Swaps in a minibinder against a bacterial BrnT family toxin

The target is a bacterial BrnT family toxin, with this sequence: MKIESFVWDDKNIEHISHHGVNPDEAEEIFISKYFLLKTRQDRYMAFGKTFAGRYLIVVFEFLESARGIQVITARDMDEKEKKLYRRKLKL

The starting binder is: MELTPEQMKLAARVYRRRLRRLLRSAKERYGLGQPDLAARIGEFGPDEEAVEEAIRFLDSIYDKMSPEDRDLHDRAKIAYELWREARAAAAQ

Co-folded model of the target and the binder:
Amino acid sequence: MKIESFVWDDKNIEHISHHGVNPDEAEEIFISKYFLLKTRQDRYMAFGKTFAGRYLIVVFEFLESARGIQVITARDMDEKEKKLYRRKLKL
Amino acid sequence: MELTPEQMKLAARVYRRRLRRLLRSAKERYGLGQPDLAARIGEFGPDEEAVEEAIRFLDSIYDKMSPEDRDLHDRAKIAYELWREARAAAAQ
């Protein structure tokens, strides 16, 4: 399973917009230093930064076709999550 | 930052898609069509000459762009530069 592409639909685009996140920002964290935590039901949390330095958590699933990922939600990190991020990446 | 091969592929998909969206927006919102550039960037992989030409064109109309399009252009250029830096590093 590789993160080389994204599948977006109107539902997940609208959902992340409620947290003030657009798809471009969500994609950017995967082109940064990021780390993953596996969550329930084969979902993953990606901790990363956008090009503008915004700290995000992106929750996603790998697609069965192995063509990429589908974003479920995205939001800003809180302060505890930023500390975890910096520690995990030794920043 | 050193990108993995996976991240290099992703960066390339990202900057191509963002530039193609901007070229479409330039035609539709500002009446400044560049149809050959969009075709050369998209479906057939990276034509770096076309990408750089698109960036130069979009730079030339930056002041006419909406704030949203300006932001997307800035982000597209960052993705392209990350890809270029990683490609140059891989060639060492």

All structures and outcomes here come from computation, not from experiment.

1. Affinity following Leu72 to Tyr and Arg75 to Glu in the binder's helix 4, with the starting design as baseline, is predicted to decrease sharply. In the baseline, Leu72 only grazes target Asp24, while Arg75 forms salt bridges with target Glu25 and Glu28. The mutant has no reliable placement, plausibly because glutamate turns that attraction into repulsion.

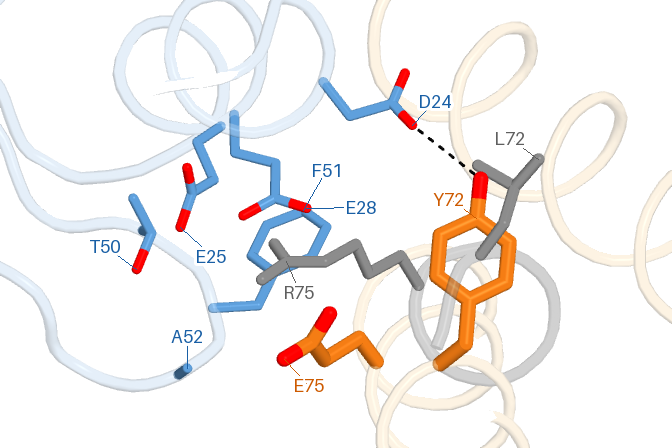
Arg75 to Glu and Leu72 to Tyr near target Asp24, Glu25 and Glu28, with old side chains gray, new ones orange and target residues blue. Only one of the repeated predictions is pictured each time, with dashes for its possible hydrogen bonds; some don't hold up in repeat predictions, and the text doesn't count them.

2. With Ala11 to Lys in helix 1 and Leu72 to Lys, affinity probably sinks far below the baseline. Ala11 rests against target Ile31, a hydrophobic spot that may not accommodate a long, charged side chain. The model cannot settle on a binding mode, leaving each swap's share unknown.

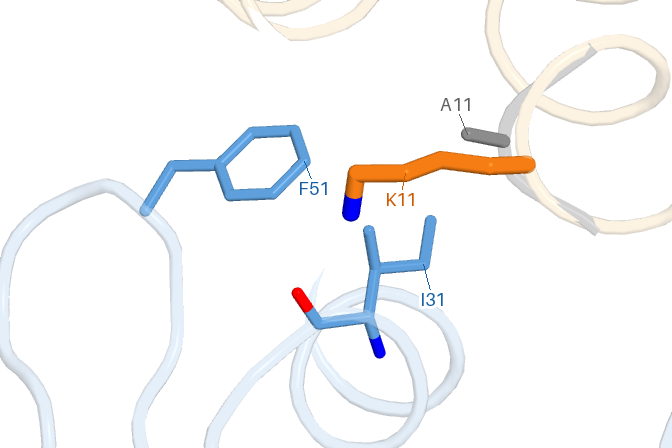
Ala11 to Lys, overlaid on the baseline pose, near target Ile31 and Phe51.

3. For this binder, combining Lys9 to Pro, Arg18 to Asn and Ile78 to Leu is predicted to hinder binding severely. In helix 1, Pro9 loses lysine's salt bridge to target Glu4 and may distort the backbone. Arg18's salt bridges to target Asp24 and Glu28 give way to a glancing contact with Asp24. Leu78, in helix 4, still meets target Phe51, so helix 1 is the likelier source of trouble.

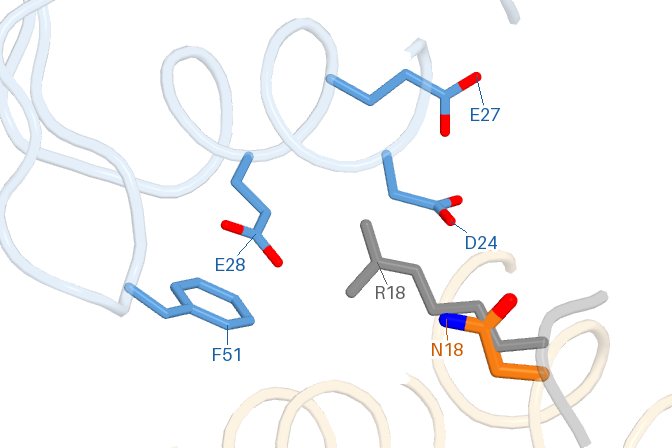
Arg18 to Asn near target Asp24, Glu27 and Glu28.

4. With Met1 to Phe, Glu6 to Ile and Arg18 to Tyr, modelled binding outperforms the baseline. Phe1, in the N-terminal loop, keeps methionine's contacts with target Ser32 and Lys33. Ile6, in helix 1, still touches target Lys2 and trades Ile3 for Glu4. Tyr18 gives up the salt bridges but lies against target Asp24 and hydrogen-bonds to Glu28, while binder Arg17 now pairs with Asp24. No swap can be credited alone, and all three enter the new baseline.

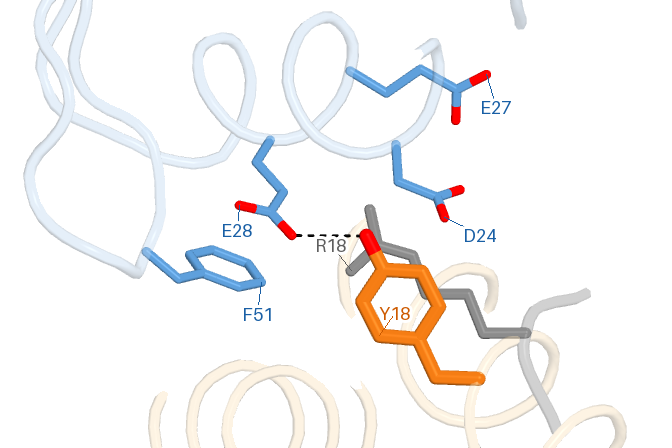
Arg18 to Tyr near target Asp24, Glu27 and Glu28.

5. Versus this baseline, the mutant with Arg17 to Phe and Leu82 to Phe is expected to bind far worse. Arg17, in helix 1, bridges target Asp24 and Glu27, and Leu82, in helix 4, touches target Phe51. No dependable complex emerges, perhaps because an uncharged ring cannot satisfy those carboxylates.

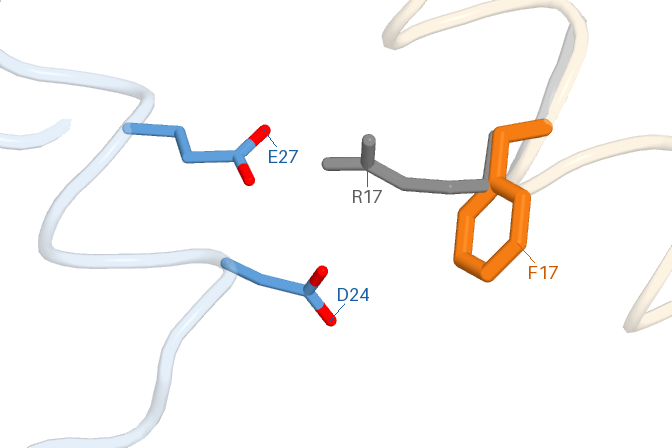
Arg17 to Phe, overlaid on the baseline pose, near target Asp24 and Glu27.

6. Affinity following Gln7 to Asn and Tyr18 to Phe, both in helix 1, is predicted to fall steeply from the baseline. Gln7 hydrogen-bonds to the target backbone at Phe30 and Ser32, whereas the shorter Asn7 bonds to that of Ile3 and Ile31. Phe18 still touches target Asp24 but lacks the hydroxyl for Glu28. The binder shifts, and its Phe1 and Leu3 lose their contacts.

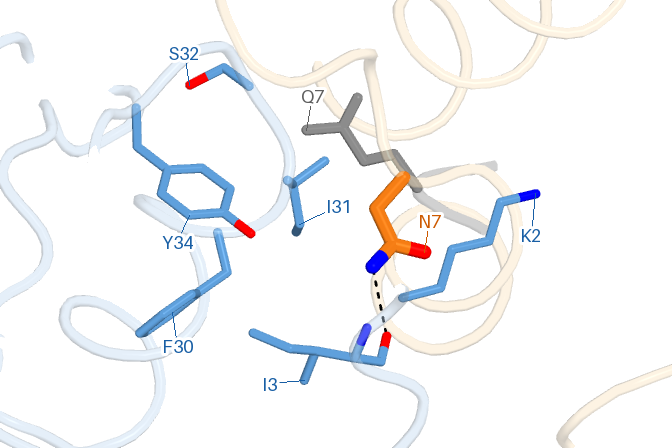
Gln7 to Asn near target Ile3, Phe30, Ile31 and Ser32.

7. With Lys9 to Pro and Tyr18 to Asn, affinity probably drops far below the baseline, and the binder's position becomes uncertain. Lys9 has no lasting target contact in this baseline, but proline could still disrupt helix 1. Asparagine may also be too short to replace tyrosine's bond to target Glu28.

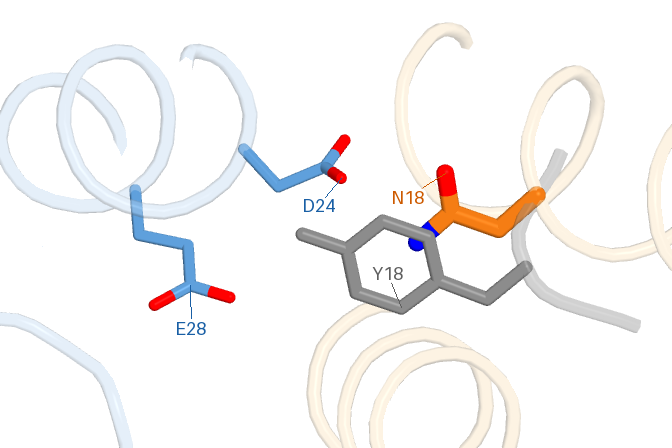
Tyr18 to Asn near target Asp24 and Glu28.

8. For this binder, Leu10 to Phe, Ala11 to Met and Ile78 to Val together are computed to hinder binding greatly. Leu10, in helix 1, touches target Glu4 and Ile31, Ala11 skims Ile31, and Ile78 meets target Phe51. No trustworthy arrangement is found, possibly because two larger side chains crowd Ile31.

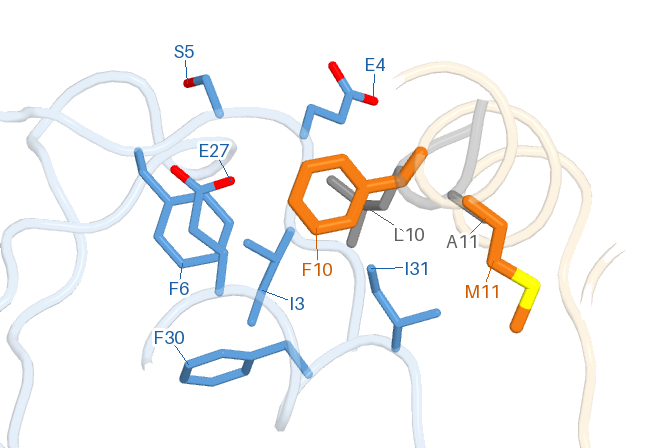
Leu10 to Phe and Ala11 to Met near target Glu4, Phe6, Phe30 and Ile31.

9. With Leu3 to Tyr, Ala11 to Val and Val14 to Tyr, predicted binding badly underperforms the baseline. All three original residues touch target Ile31, Leu3 from the loop and the others from helix 1. Tyr3 loses contact, Val11 meets target Phe51 instead, and Tyr14 adds Phe51 and a hydrogen bond to target Glu27. However, the binder moves and its Gln7 lets go of target Phe30 and Ser32, so the added bulk seems to cost more than it gains.

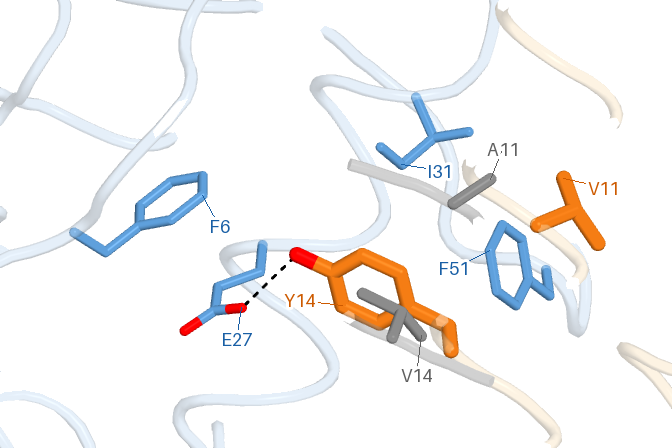
Val14 to Tyr and Ala11 to Val near target Glu27, Ile31 and Phe51.

10. Versus the baseline, the mutant with Phe1 to Tyr, Arg75 to His and Ala79 to Trp is predicted to bind much worse, with no convincing docked structure. Tyrosine merely adds a hydroxyl beside target Ser32 and Lys33. In helix 4, the shorter, mostly neutral histidine probably cannot replace arginine's salt bridges, and tryptophan may not fit where Ala79 meets target Phe51.

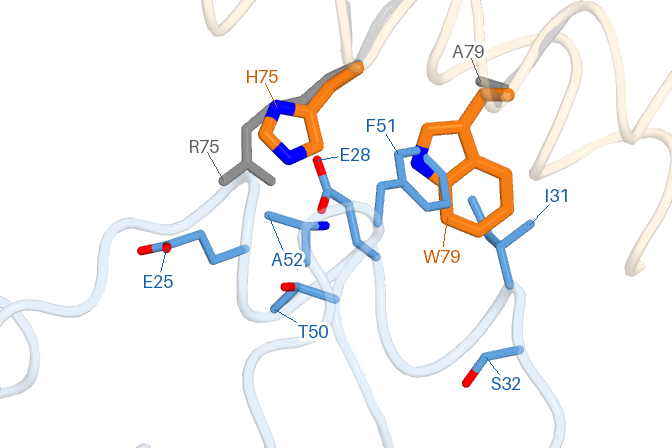
Arg75 to His and Ala79 to Trp, overlaid on the baseline pose, near target Glu25, Glu28 and Phe51.

11. Affinity following Phe1 to Gln, Arg13 to Leu and Tyr18 to Phe is expected to decrease greatly from the baseline. The swaps remove the ring beside target Ser32 and Lys33, the helix 1 arginine that hydrogen-bonds to target Glu4's backbone, and the hydroxyl serving target Glu28. Any of these could explain the unresolved binding mode.

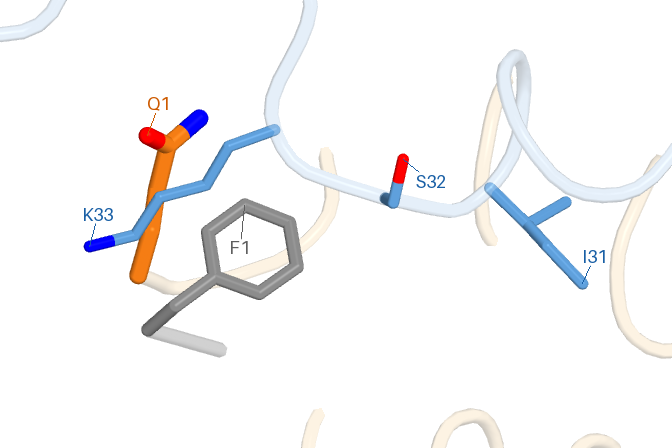
Phe1 to Gln near target Ile31, Ser32 and Lys33.

12. With Pro5 to Glu, Ile6 to Glu and Tyr18 to Arg, affinity probably stays level with the baseline, which is retained. Position 5, early in helix 1, makes no lasting contact either way, and Glu6 keeps target Lys2 but not Glu4. Arg18 restores its salt bridges to target Asp24 and Glu28. With positions 6 and 18 back to their starting residues, this hints that Phe1 matters to mutant 4's gain, though Glu5 clouds the comparison.

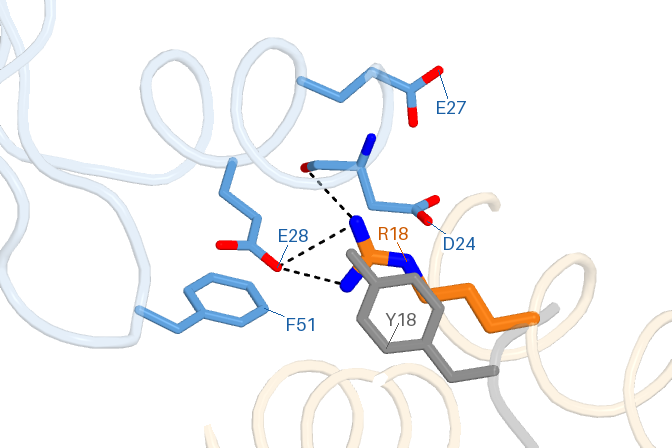
Tyr18 to Arg near target Asp24, Glu27 and Glu28.

13. For this binder, Leu10 to Glu with Val14 to Phe is predicted to hinder binding heavily. Glu10 loses target Glu4 and puts a charge beside hydrophobic Ile31. Phe14 reaches beyond Ile31 to target Glu27, Glu28 and Phe51, but binder Phe1, Leu3 and Ile6 all shed contacts. As in mutant 9, a ring here may pry the N-terminal end away.

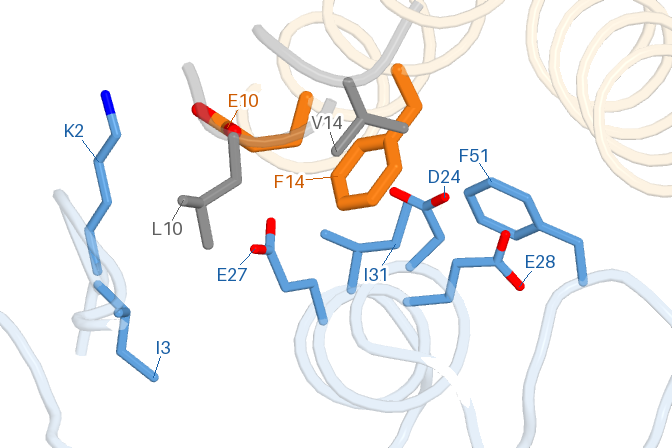
Val14 to Phe and Leu10 to Glu near target Glu27, Glu28, Ile31 and Phe51.

14. With Ala11 to Ile, Arg13 to Tyr and Leu82 to Ile, computed binding underperforms the baseline by a wide margin. Ile11 sits more fully against target Ile31 and Ile82 keeps target Phe51, but Tyr13 loses the backbone hydrogen bond to target Glu4. That loss may contribute, although the contacts do not clearly explain so large a drop.

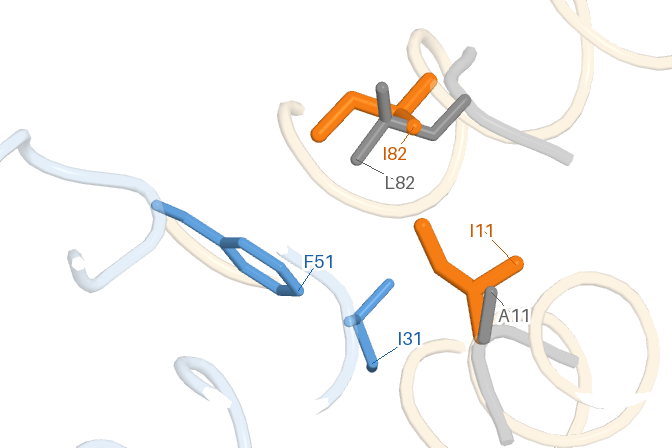
Leu82 to Ile and Ala11 to Ile near target Ile31 and Phe51.

15. Versus the baseline, the mutant with Leu72 to Gln and Ile78 to Phe is expected to bind far worse, and its placement is unreliable. Leu72 hardly reaches the target, so any effect there may involve the binder's own fold. A ring replacing Ile78 could crowd target Phe51.

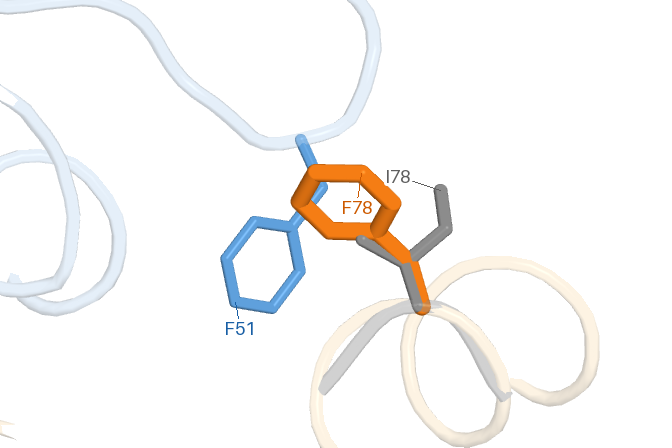
Ile78 to Phe, overlaid on the baseline pose, near target Phe51.

16. Affinity following Arg17 to Val, Tyr18 to Glu and Arg75 to Tyr is predicted to decrease drastically from the baseline. The swaps strip two positive charges from, and add a negative one to, the surface facing target Asp24, Glu25, Glu27 and Glu28. This mismatch probably explains why no credible complex forms.

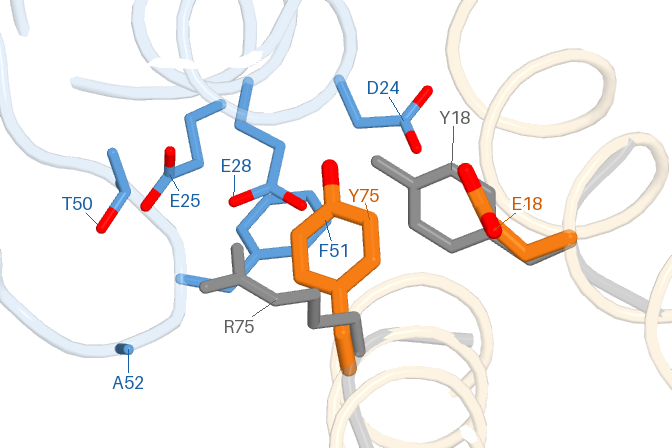
Arg75 to Tyr and Tyr18 to Glu, overlaid on the baseline pose, near target Asp24, Glu25 and Glu28.

17. With Phe1 to Trp and Ile78 to Thr, affinity probably rises above the baseline. Trp1 keeps target Ser32 and Lys33, perhaps covering them better with its broader ring. The smaller Thr78 still touches target Phe51, while binder Leu82 no longer does. The contacts do not reveal which swap helps, and both are kept.

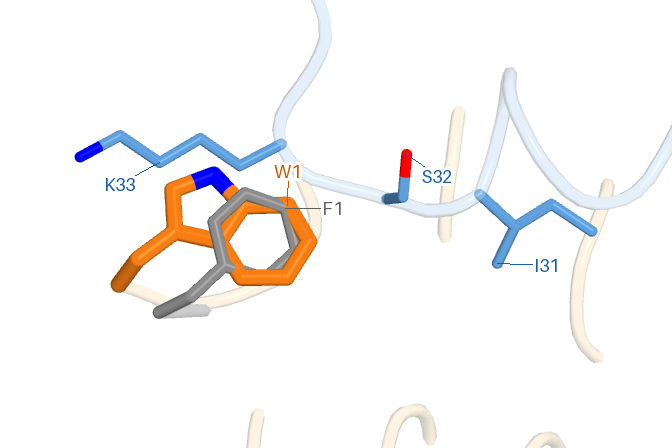
Phe1 to Trp near target Ile31, Ser32 and Lys33.

Mutant 17 is the best design overall, carrying Trp1, Ile6, Tyr18 and Thr78 in a confidently predicted interface: WELTPIQMKLAARVYRRYLRRLLRSAKERYGLGQPDLAARIGEFGPDEEAVEEAIRFLDSIYDKMSPEDRDLHDRAKTAYELWREARAAAAQ

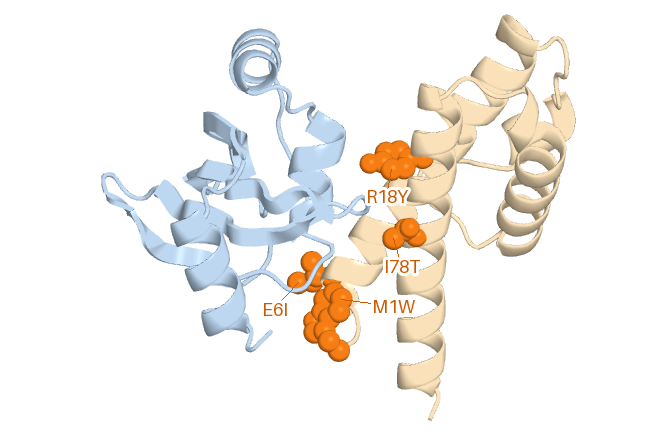
The final complex, with the target pale blue, the binder pale orange and side chains that differ from the start as orange spheres.

Since every mutant combines swaps, preferences at single positions are inferences. Opposite the target's acidic stretch from Asp24 to Glu28, the predictions favor binder arginines at 17 and 75, alongside the untested Arg21. Position 18 suits tyrosine or arginine, both long enough to bond with Glu28. Around target Ile31, they favor modest hydrophobic side chains on the binder: Leu3, Leu10, Ala11 and Val14. Binder Gln7 and Arg13 supply hydrogen bonds to the target backbone.

The predictions also favor a large aromatic at binder position 1, against target Ser32 and Lys33, and compact residues such as Thr78 and Ala79 against target Phe51. They argue against added bulk or charge around Ile31, large rings facing Phe51, proline at binder position 9, and lost positive charge at 17 or 75.